The target was a bacterial acyl carrier protein: MNNRMKYNKVFTTLFNINDSQLNEDFTFNNVENWDSIVHLSLITELEYTFNIMFETEDILSFGSYENGMRILEKYEISFNDV

The starting binder was a nanobody: QVQLVESGGGLVQAGGSLRLSCAASRSDVSIFIMGWYRQAPGKQRELVADIRSTGRTRYADSVKGRFTIARDNAKNTAYLQMNSLKPEDTAVYYCNALLPEDELELLWGQGTQVTVSS

Backbone model:
């Protein structure tokens, strides 16, 4: 229940956007202000928010809002949305 | 550009200690993660330990309590203290670093041999 809200808040706060922009097209390649500095800030906030440490390959392959949730399930963070 | 220079490997008796160092060739760049991986013959490369610029650390289960990673951010240098060494720790140890240059850049050192004799 609250994991999706926590995840979304990291994105909306960091990118200064609202939830309606968060979909499968919200990707590193599509979002212009998603550069390497912002990416590492995103990773840092997710690690703090969920009390995890990403493997380096997961940092490099994060890729998108949607794929980020799939990666987080690897770290036992469940998104109870289906 | 930025290169990683590893040192400190060698031959040691079981139960002994070694300290590895990994220094970036420039101290004026930001490094998000520094870490060590190891690869024994016929095995896949595995994480040993890594450390964030904040000092937050992670260790493989096989080395917890025996190895300690630290970093000096001013020198962009990481250190791996390896105590209570076992023959199973024999491997080539590679340092790596993740940098937020223009694009994310993952650098690897050339590796240093650690051999633990029984």
């Amino acid at each position: 229940m609250n994991n999706r809200m926590k995840y979304n808040k990291v994105f909306t706060t960091l990118f200064n956007i609202n939830d309606s922009q968060l979909n499968e097209d919200f990707t590193f390649n599509n979002v212009e202000n998603w550069d390497s500095i912002v990416h590492l800030s995103l990773i840092t906030e997710l690690e703090y928010t969920f009390n995890i440490m990403f493997e380096t390959e997961d940092i490099l392959s994060f890729g998108s809002y949607e794929n980020g949730m799939r990666i987080l399930e690897k770290y036992e963070i469940s998104f109870n949305d289906v | 550009q930025v290169q990683l220079v590893e040192s400190g490997g060698g031959l040691v008796q079981a139960g002994g200690s070694l300290r590895l160092s990994c220094a970036a060739s420039r101290s004026d760049v930001s490094i998000f993660i520094m870490g060590w991986y190891r690869q024994a013959p016929g095995k896949q490369r595995e994480l040993v330990a890594d450390i964030r610029s904040t000092g937050r650390t992670r260790y493989a289960d096989s080395v917890k309590g025996r190895f300690t990673i630290a970093r000096d951010n001013a020198k962009n240098t990481a250190y791996l203290q390896m105590n209570s060494l076992k023959p199973e720790d024999t491997a080539v140890y590679y340092c790596n670093a993740l940098l937020p240059e223009d694009e994310l850049e993952l650098l690897w050192g050339q590796g240093t041999q650690v051999t633990v004799s029984s």

The site comprised a helical stretch including target Ser36, Leu40 and Glu47, a loop from Ile52 to Glu55, and a further helix bearing Thr56, Ile59 and Leu60. Numbering is sequential along each chain, with no antibody scheme applied. All structures and binding effects were computed rather than measured. Each candidate introduced substitutions into the best binder so far, termed the reference, and was compared with it.

## Candidate 1: L98D+P100N

In CDR3, Leu98 lay against target Ile59, while Pro100 contacted target Ile37 and Leu40 and hydrogen-bonded through its backbone to Ser36. The pair was predicted to be strongly affinity-reducing. No reliable binding mode emerged. Polar groups probably suited this hydrophobic surface poorly, although neither substitution could be blamed individually.

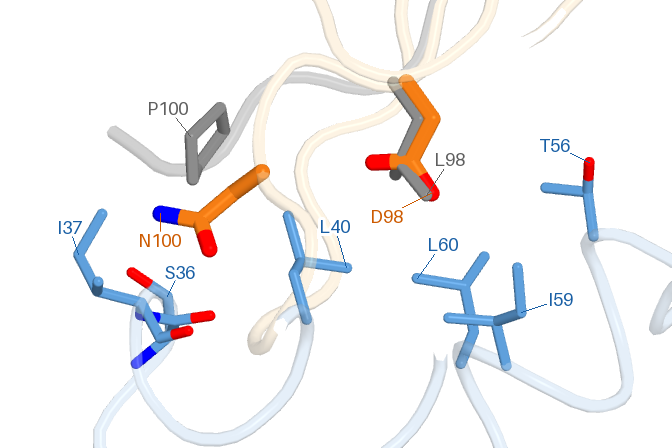
L98D+P100N overlaid on the earlier pose, with old side chains gray, new ones orange, and target residues, including Ile37, Leu40 and Ile59, blue. Throughout, dashed lines are the polar contacts of just the one model drawn; the description keeps to bonds found in a majority of the models.

## Candidate 2: F32K+T57S

Phe32 in CDR1 rested on target Leu40 and Ile43, and Thr57 in CDR2 grazed target Met53. This candidate was a heavy loser for predicted binding. Lys32 retained only Leu40, and Ser57 remained peripheral. Replacing an aromatic ring with a charge beside aliphatic residues was a plausible, though unisolated, cause.

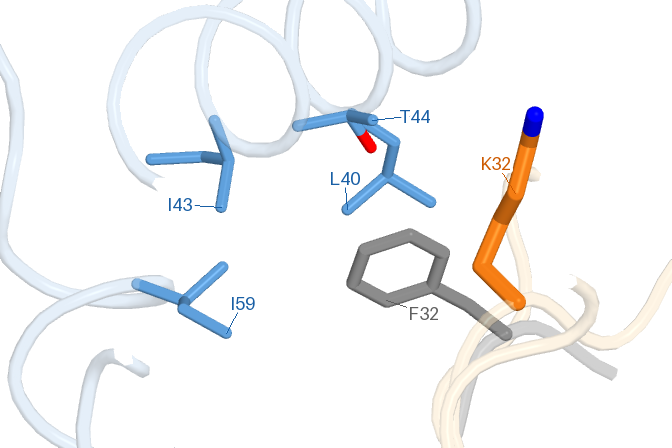
F32K beside target Leu40 and Ile43.

## Candidate 3: L106M

Leu106 in CDR3 covered target Thr56 and Leu60. With methionine, predicted binding stayed about level, and the reference was retained. Met106 reached only Thr56, but binder Leu98 also gained that contact, perhaps in compensation.

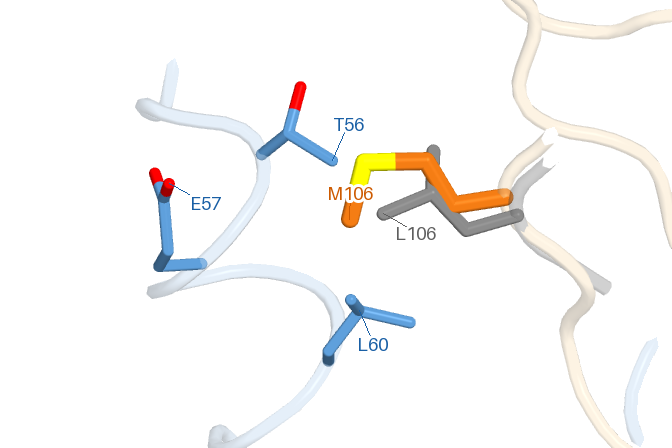
L106M near target Thr56 and Leu60.

## Candidate 4: T57A+R58Q

Thr57 lay at the edge of target Met53. Its CDR2 neighbour Arg58 contacted target Met53 and Glu55 and hydrogen-bonded to the backbones of Met53 and Phe54. The computed consequence was a gain in binding, and this candidate became the reference. Ala57 remained marginal, while Gln58 kept only the Met53 packing and the Phe54 bond. Binder Phe32 also lost target Ile43, so the contacts did not explain the improvement.

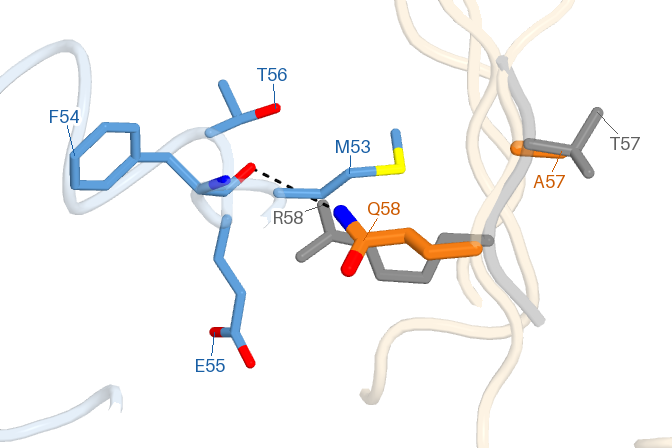
T57A+R58Q alongside target Met53, Phe54 and Glu55.

## Candidate 5: A57V+L106I

Ala57 scarcely reached target Met53, whereas Leu106 sat against target Thr56 and Leu60. Carrying both substitutions, the modelled complex appeared less stable than the reference. Each new residue kept its predecessor's contacts, leaving the decline unexplained. Both introduced β-branching, which may have fitted poorly at either position.

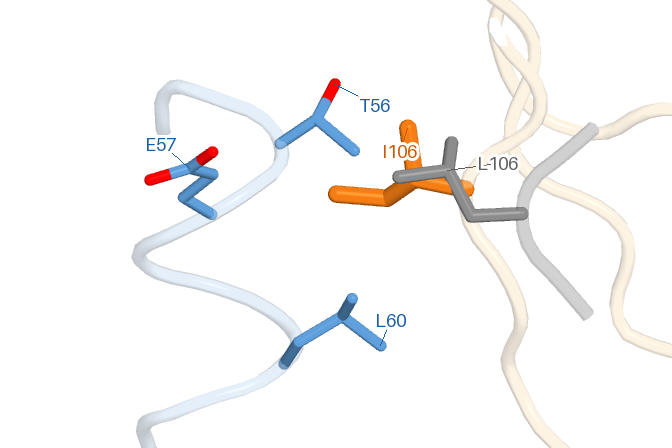
L106I near target Thr56 and Leu60.

## Candidate 6: I33R

Ile33 in CDR1 made only glancing contact with target Thr56 and Ile59. Arginine here was classified as strongly reducing predicted affinity. It did form a hydrogen bond to Thr56, but this probably could not repay the cost of accommodating a long, charged side chain near Ile59.

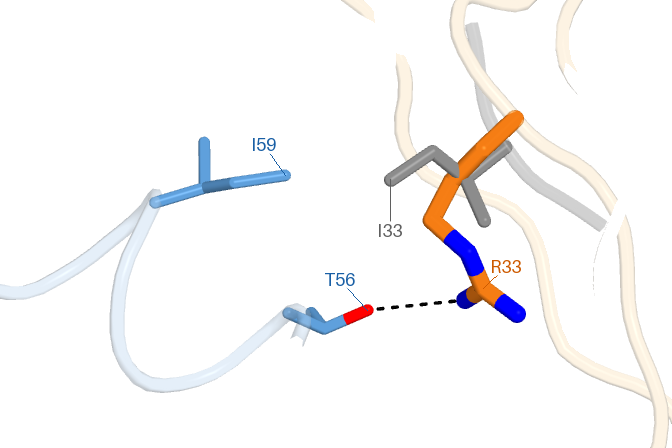
I33R beside target Thr56 and Ile59.

## Candidate 7: R52N

Arg52 in CDR2 formed a salt bridge with target Glu47, packed against Met53 and hydrogen-bonded to the Phe54 backbone. R52N was a loser by a wide margin in predicted binding. Only the Met53 contact survived, suggesting that the short, neutral amide could not span both polar partners.

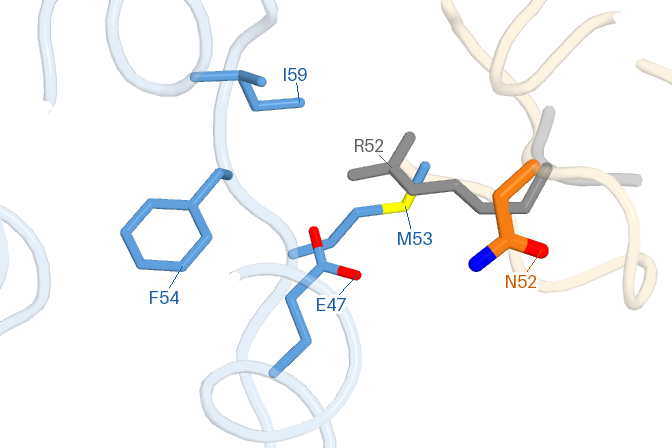
R52N with target Glu47, Met53 and Phe54.

## Candidate 8: P100V

In the current reference, Pro100 rested on target Leu40. With valine, predicted binding rose, and P100V was carried forward. Val100 kept that contact, while binder Leu98 gained target Thr56 and Leu60. Removing the proline ring may have let CDR3 settle more closely while preserving hydrophobic character.

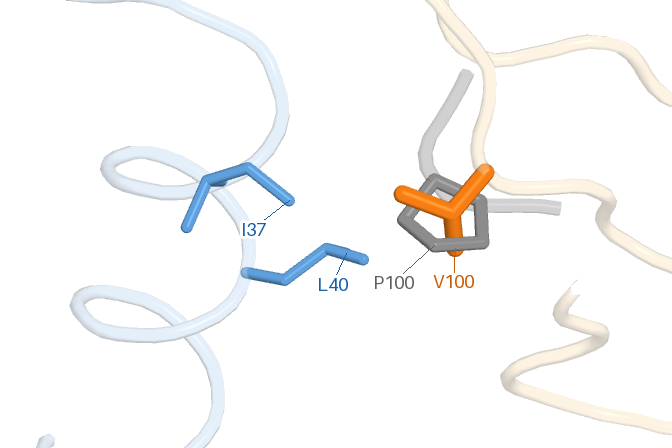
P100V near target Ile37 and Leu40.

## Candidate 9: D102E

Asp102 in CDR3 hydrogen-bonded through its backbone to target Ser36. Lengthening it to glutamate made little difference to predicted complex formation, and the change was not adopted. The bond persisted, as expected for an interaction that did not involve the side chain.

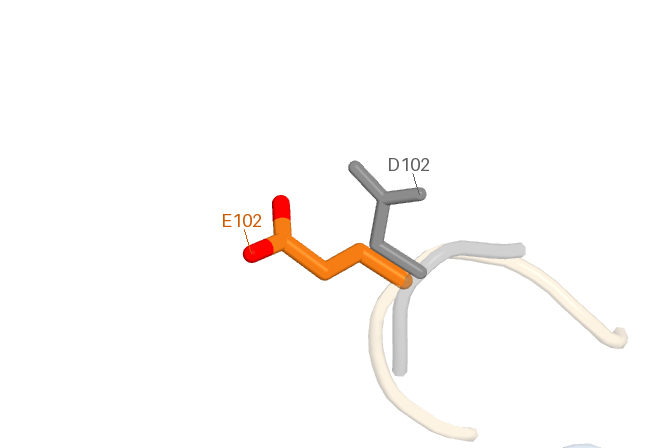
D102E, with no target residue close enough to be drawn.

## Candidate 10: Q58R

Gln58 contacted target Met53 and hydrogen-bonded to the Phe54 backbone. With arginine restored, the modelled complex appeared less stable than the reference. Yet Arg58 added a bond to the Met53 backbone, along with packing and a salt bridge to Glu55. These contacts did not explain the loss, although the cost of desolvating and ordering arginine might. The reversion indicated that glutamine had contributed to the gain in candidate 4.

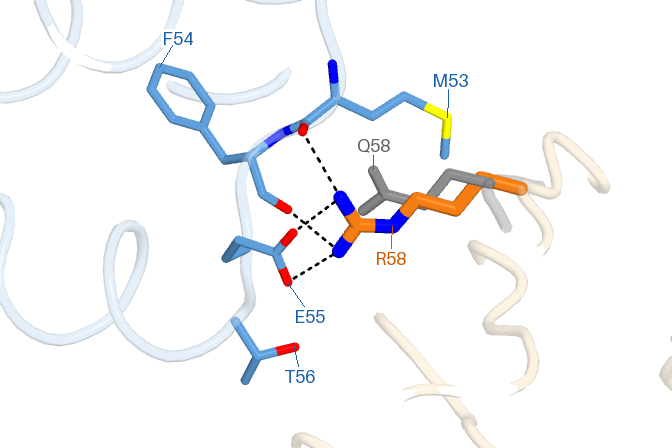
Q58R alongside target Met53, Phe54 and Glu55.

## Candidate 11: R52K

Arg52 still linked target Glu47, Met53 and the Phe54 backbone. Lysine was predicted to be strongly affinity-reducing. It preserved the Glu47 salt bridge but lost both loop contacts. Together with R52N, this suggested that charge alone was insufficient, and that arginine's reach and broad guanidinium group were needed to engage helix and loop together.

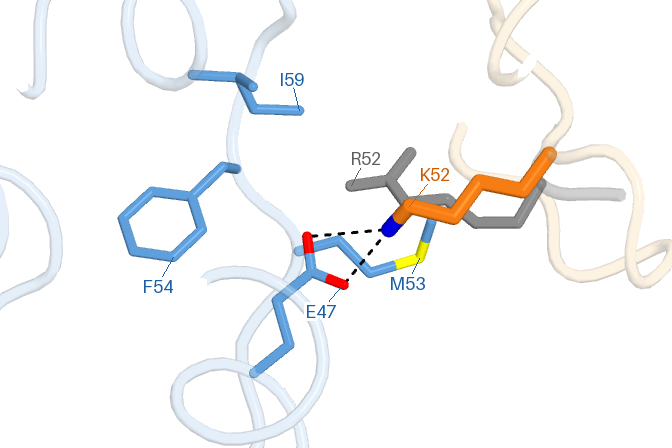
R52K with target Glu47, Met53 and Phe54.

## Candidate 12: I33R+D102E

Ile33 bordered target Thr56 and Ile59, and the Asp102 backbone bonded to target Ser36. The combination lost heavily in predicted binding. Arg33 again bonded to Thr56 and Glu102 kept Ser36, but binder Gln58 lost its bond to target Phe54, and binder Leu98 exchanged target Thr56 and Leu60 for Ile59. Given the single substitutions, Arg33 was the likely cause.

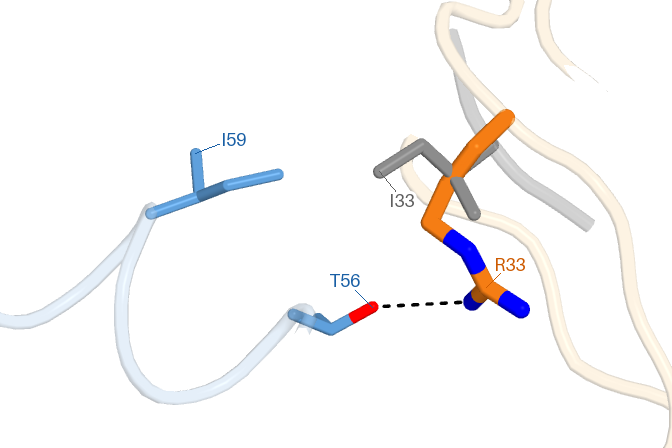
I33R, from I33R+D102E, beside target Thr56 and Ile59.

## Candidate 13: I33R+E101G

Ile33 lightly touched target Thr56 and Ile59, as Glu101 in CDR3 did target Ser36. Given both substitutions, predicted binding dropped sharply. Gly101 stayed marginal, while Arg33 bonded to and packed against Thr56. Binder Gln58 and Leu98 lost the same contacts as in candidate 12, suggesting that arginine disturbed the surrounding interface.

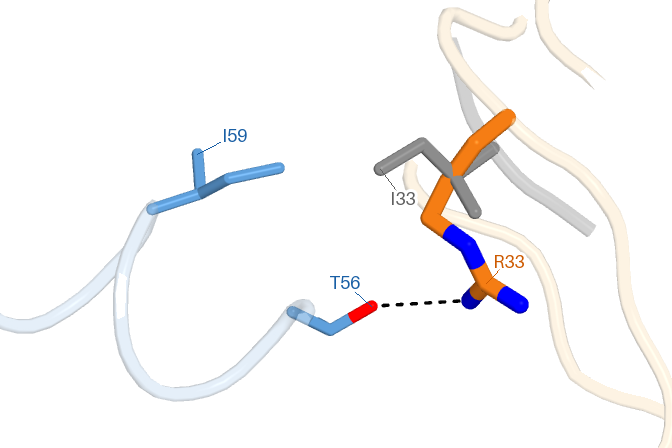
I33R, from I33R+E101G, beside target Thr56 and Ile59.

## Candidate 14: L98I

Leu98 lay across target Thr56 and Leu60. The computed consequence of isoleucine was a loss of binding. Ile98 kept both contacts and added Ile59, and binder Tyr37 gained hydrogen bonds to target Glu55 and the Thr56 backbone. The contacts therefore offered no explanation, although β-branching may have strained the fit.

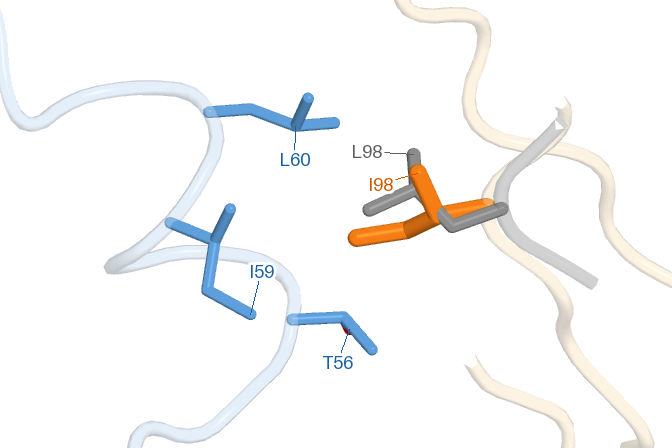
L98I with target Thr56, Ile59 and Leu60.

## Candidate 15: T54D+E101G

Thr54 in CDR2 had no persistent target contact, and Glu101 only brushed target Ser36. Carrying this pair, the modelled complex appeared more stable than the reference, which it replaced. Asp54 hydrogen-bonded to target Tyr48, and the Gly101 backbone to Ser36. Binder Arg56 gave up its bond to the target Ile52 backbone and packed against Glu47. A new acceptor for the tyrosine hydroxyl and a more flexible CDR3 could each have helped, but their contributions were not separated.

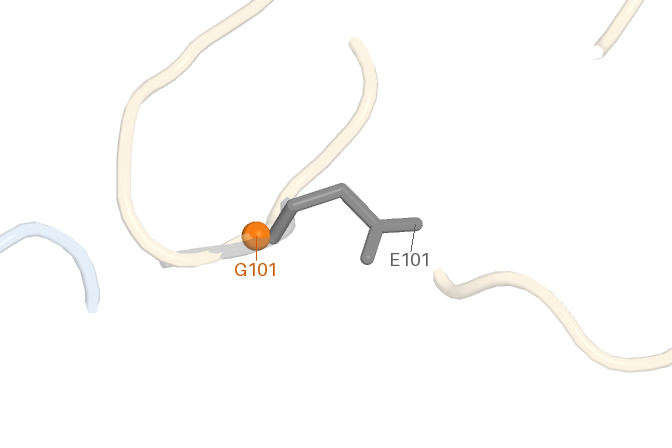
E101G, with no target residue close enough to be drawn.

## Candidate 16: F32K+L104V

Phe32 contacted target Leu40, and Leu104 in CDR3 spanned target Ser36, Leu40 and Leu60. This candidate was a loser for predicted binding. Lys32 still met Leu40, but the shorter Val104 did not, and the bond from binder Asp54 to target Tyr48 disappeared. Poorer hydrophobic coverage of Leu40 was a plausible reason, and either substitution could have contributed.

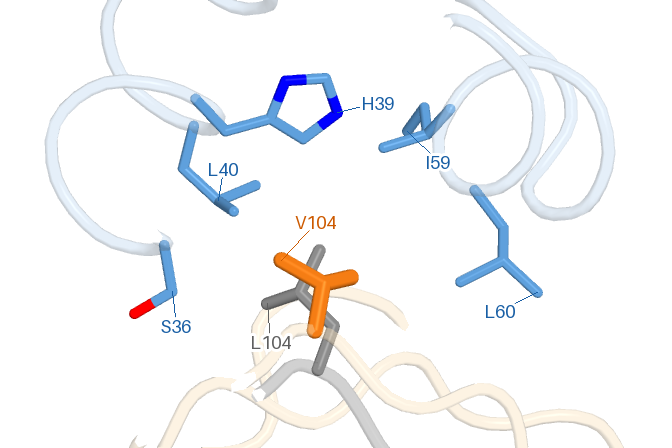
L104V near target Ser36, Leu40 and Leu60.

## Requirements of the site

Candidate 15 was the best design overall. It carried T54D+T57A+R58Q+P100V+E101G and was predicted to bind far better than the starting nanobody, with a confidently modelled interface.

Its sequence was: QVQLVESGGGLVQAGGSLRLSCAASRSDVSIFIMGWYRQAPGKQRELVADIRSDGRAQYADSVKGRFTIARDNAKNTAYLQMNSLKPEDTAVYYCNALLVGDELELLWGQGTQVTVSS

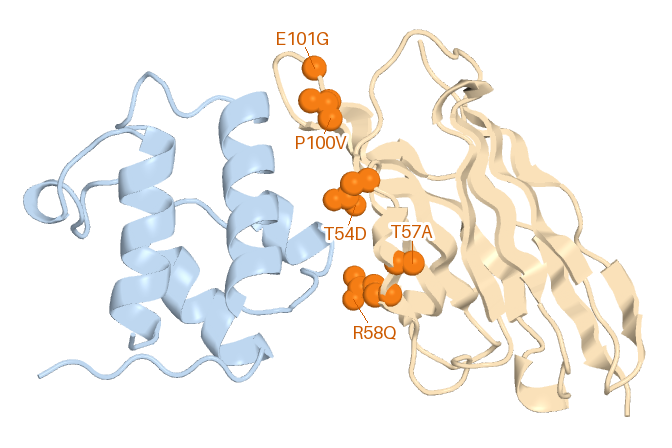
The final complex, with the target pale blue, the binder pale orange and the substituted side chains as orange spheres.

The predictions favored hydrophobic coverage of target Leu40, Thr56 and Leu60, supplied by binder Phe32, Leu98, Val100, Leu104 and Leu106. Valine was preferred to proline at position 100 and leucine to isoleucine at 98, while 106 tolerated methionine. Target Ser36 was engaged through the backbones of binder Gly101 and Asp102.

On the polar side, the predictions favored arginine at binder position 52, joining target Glu47 to the Met53–Phe54 loop, and neutral glutamine at 58 against that loop. In the best design, binder Asp54 also bonded to target Tyr48, and binder Arg56 formed another salt bridge to Glu47. The predictions argued against replacing Arg52, placing arginine at 33 or 58 despite its added polar contacts, and, less conclusively, introducing charged or shortened side chains over the hydrophobic patch.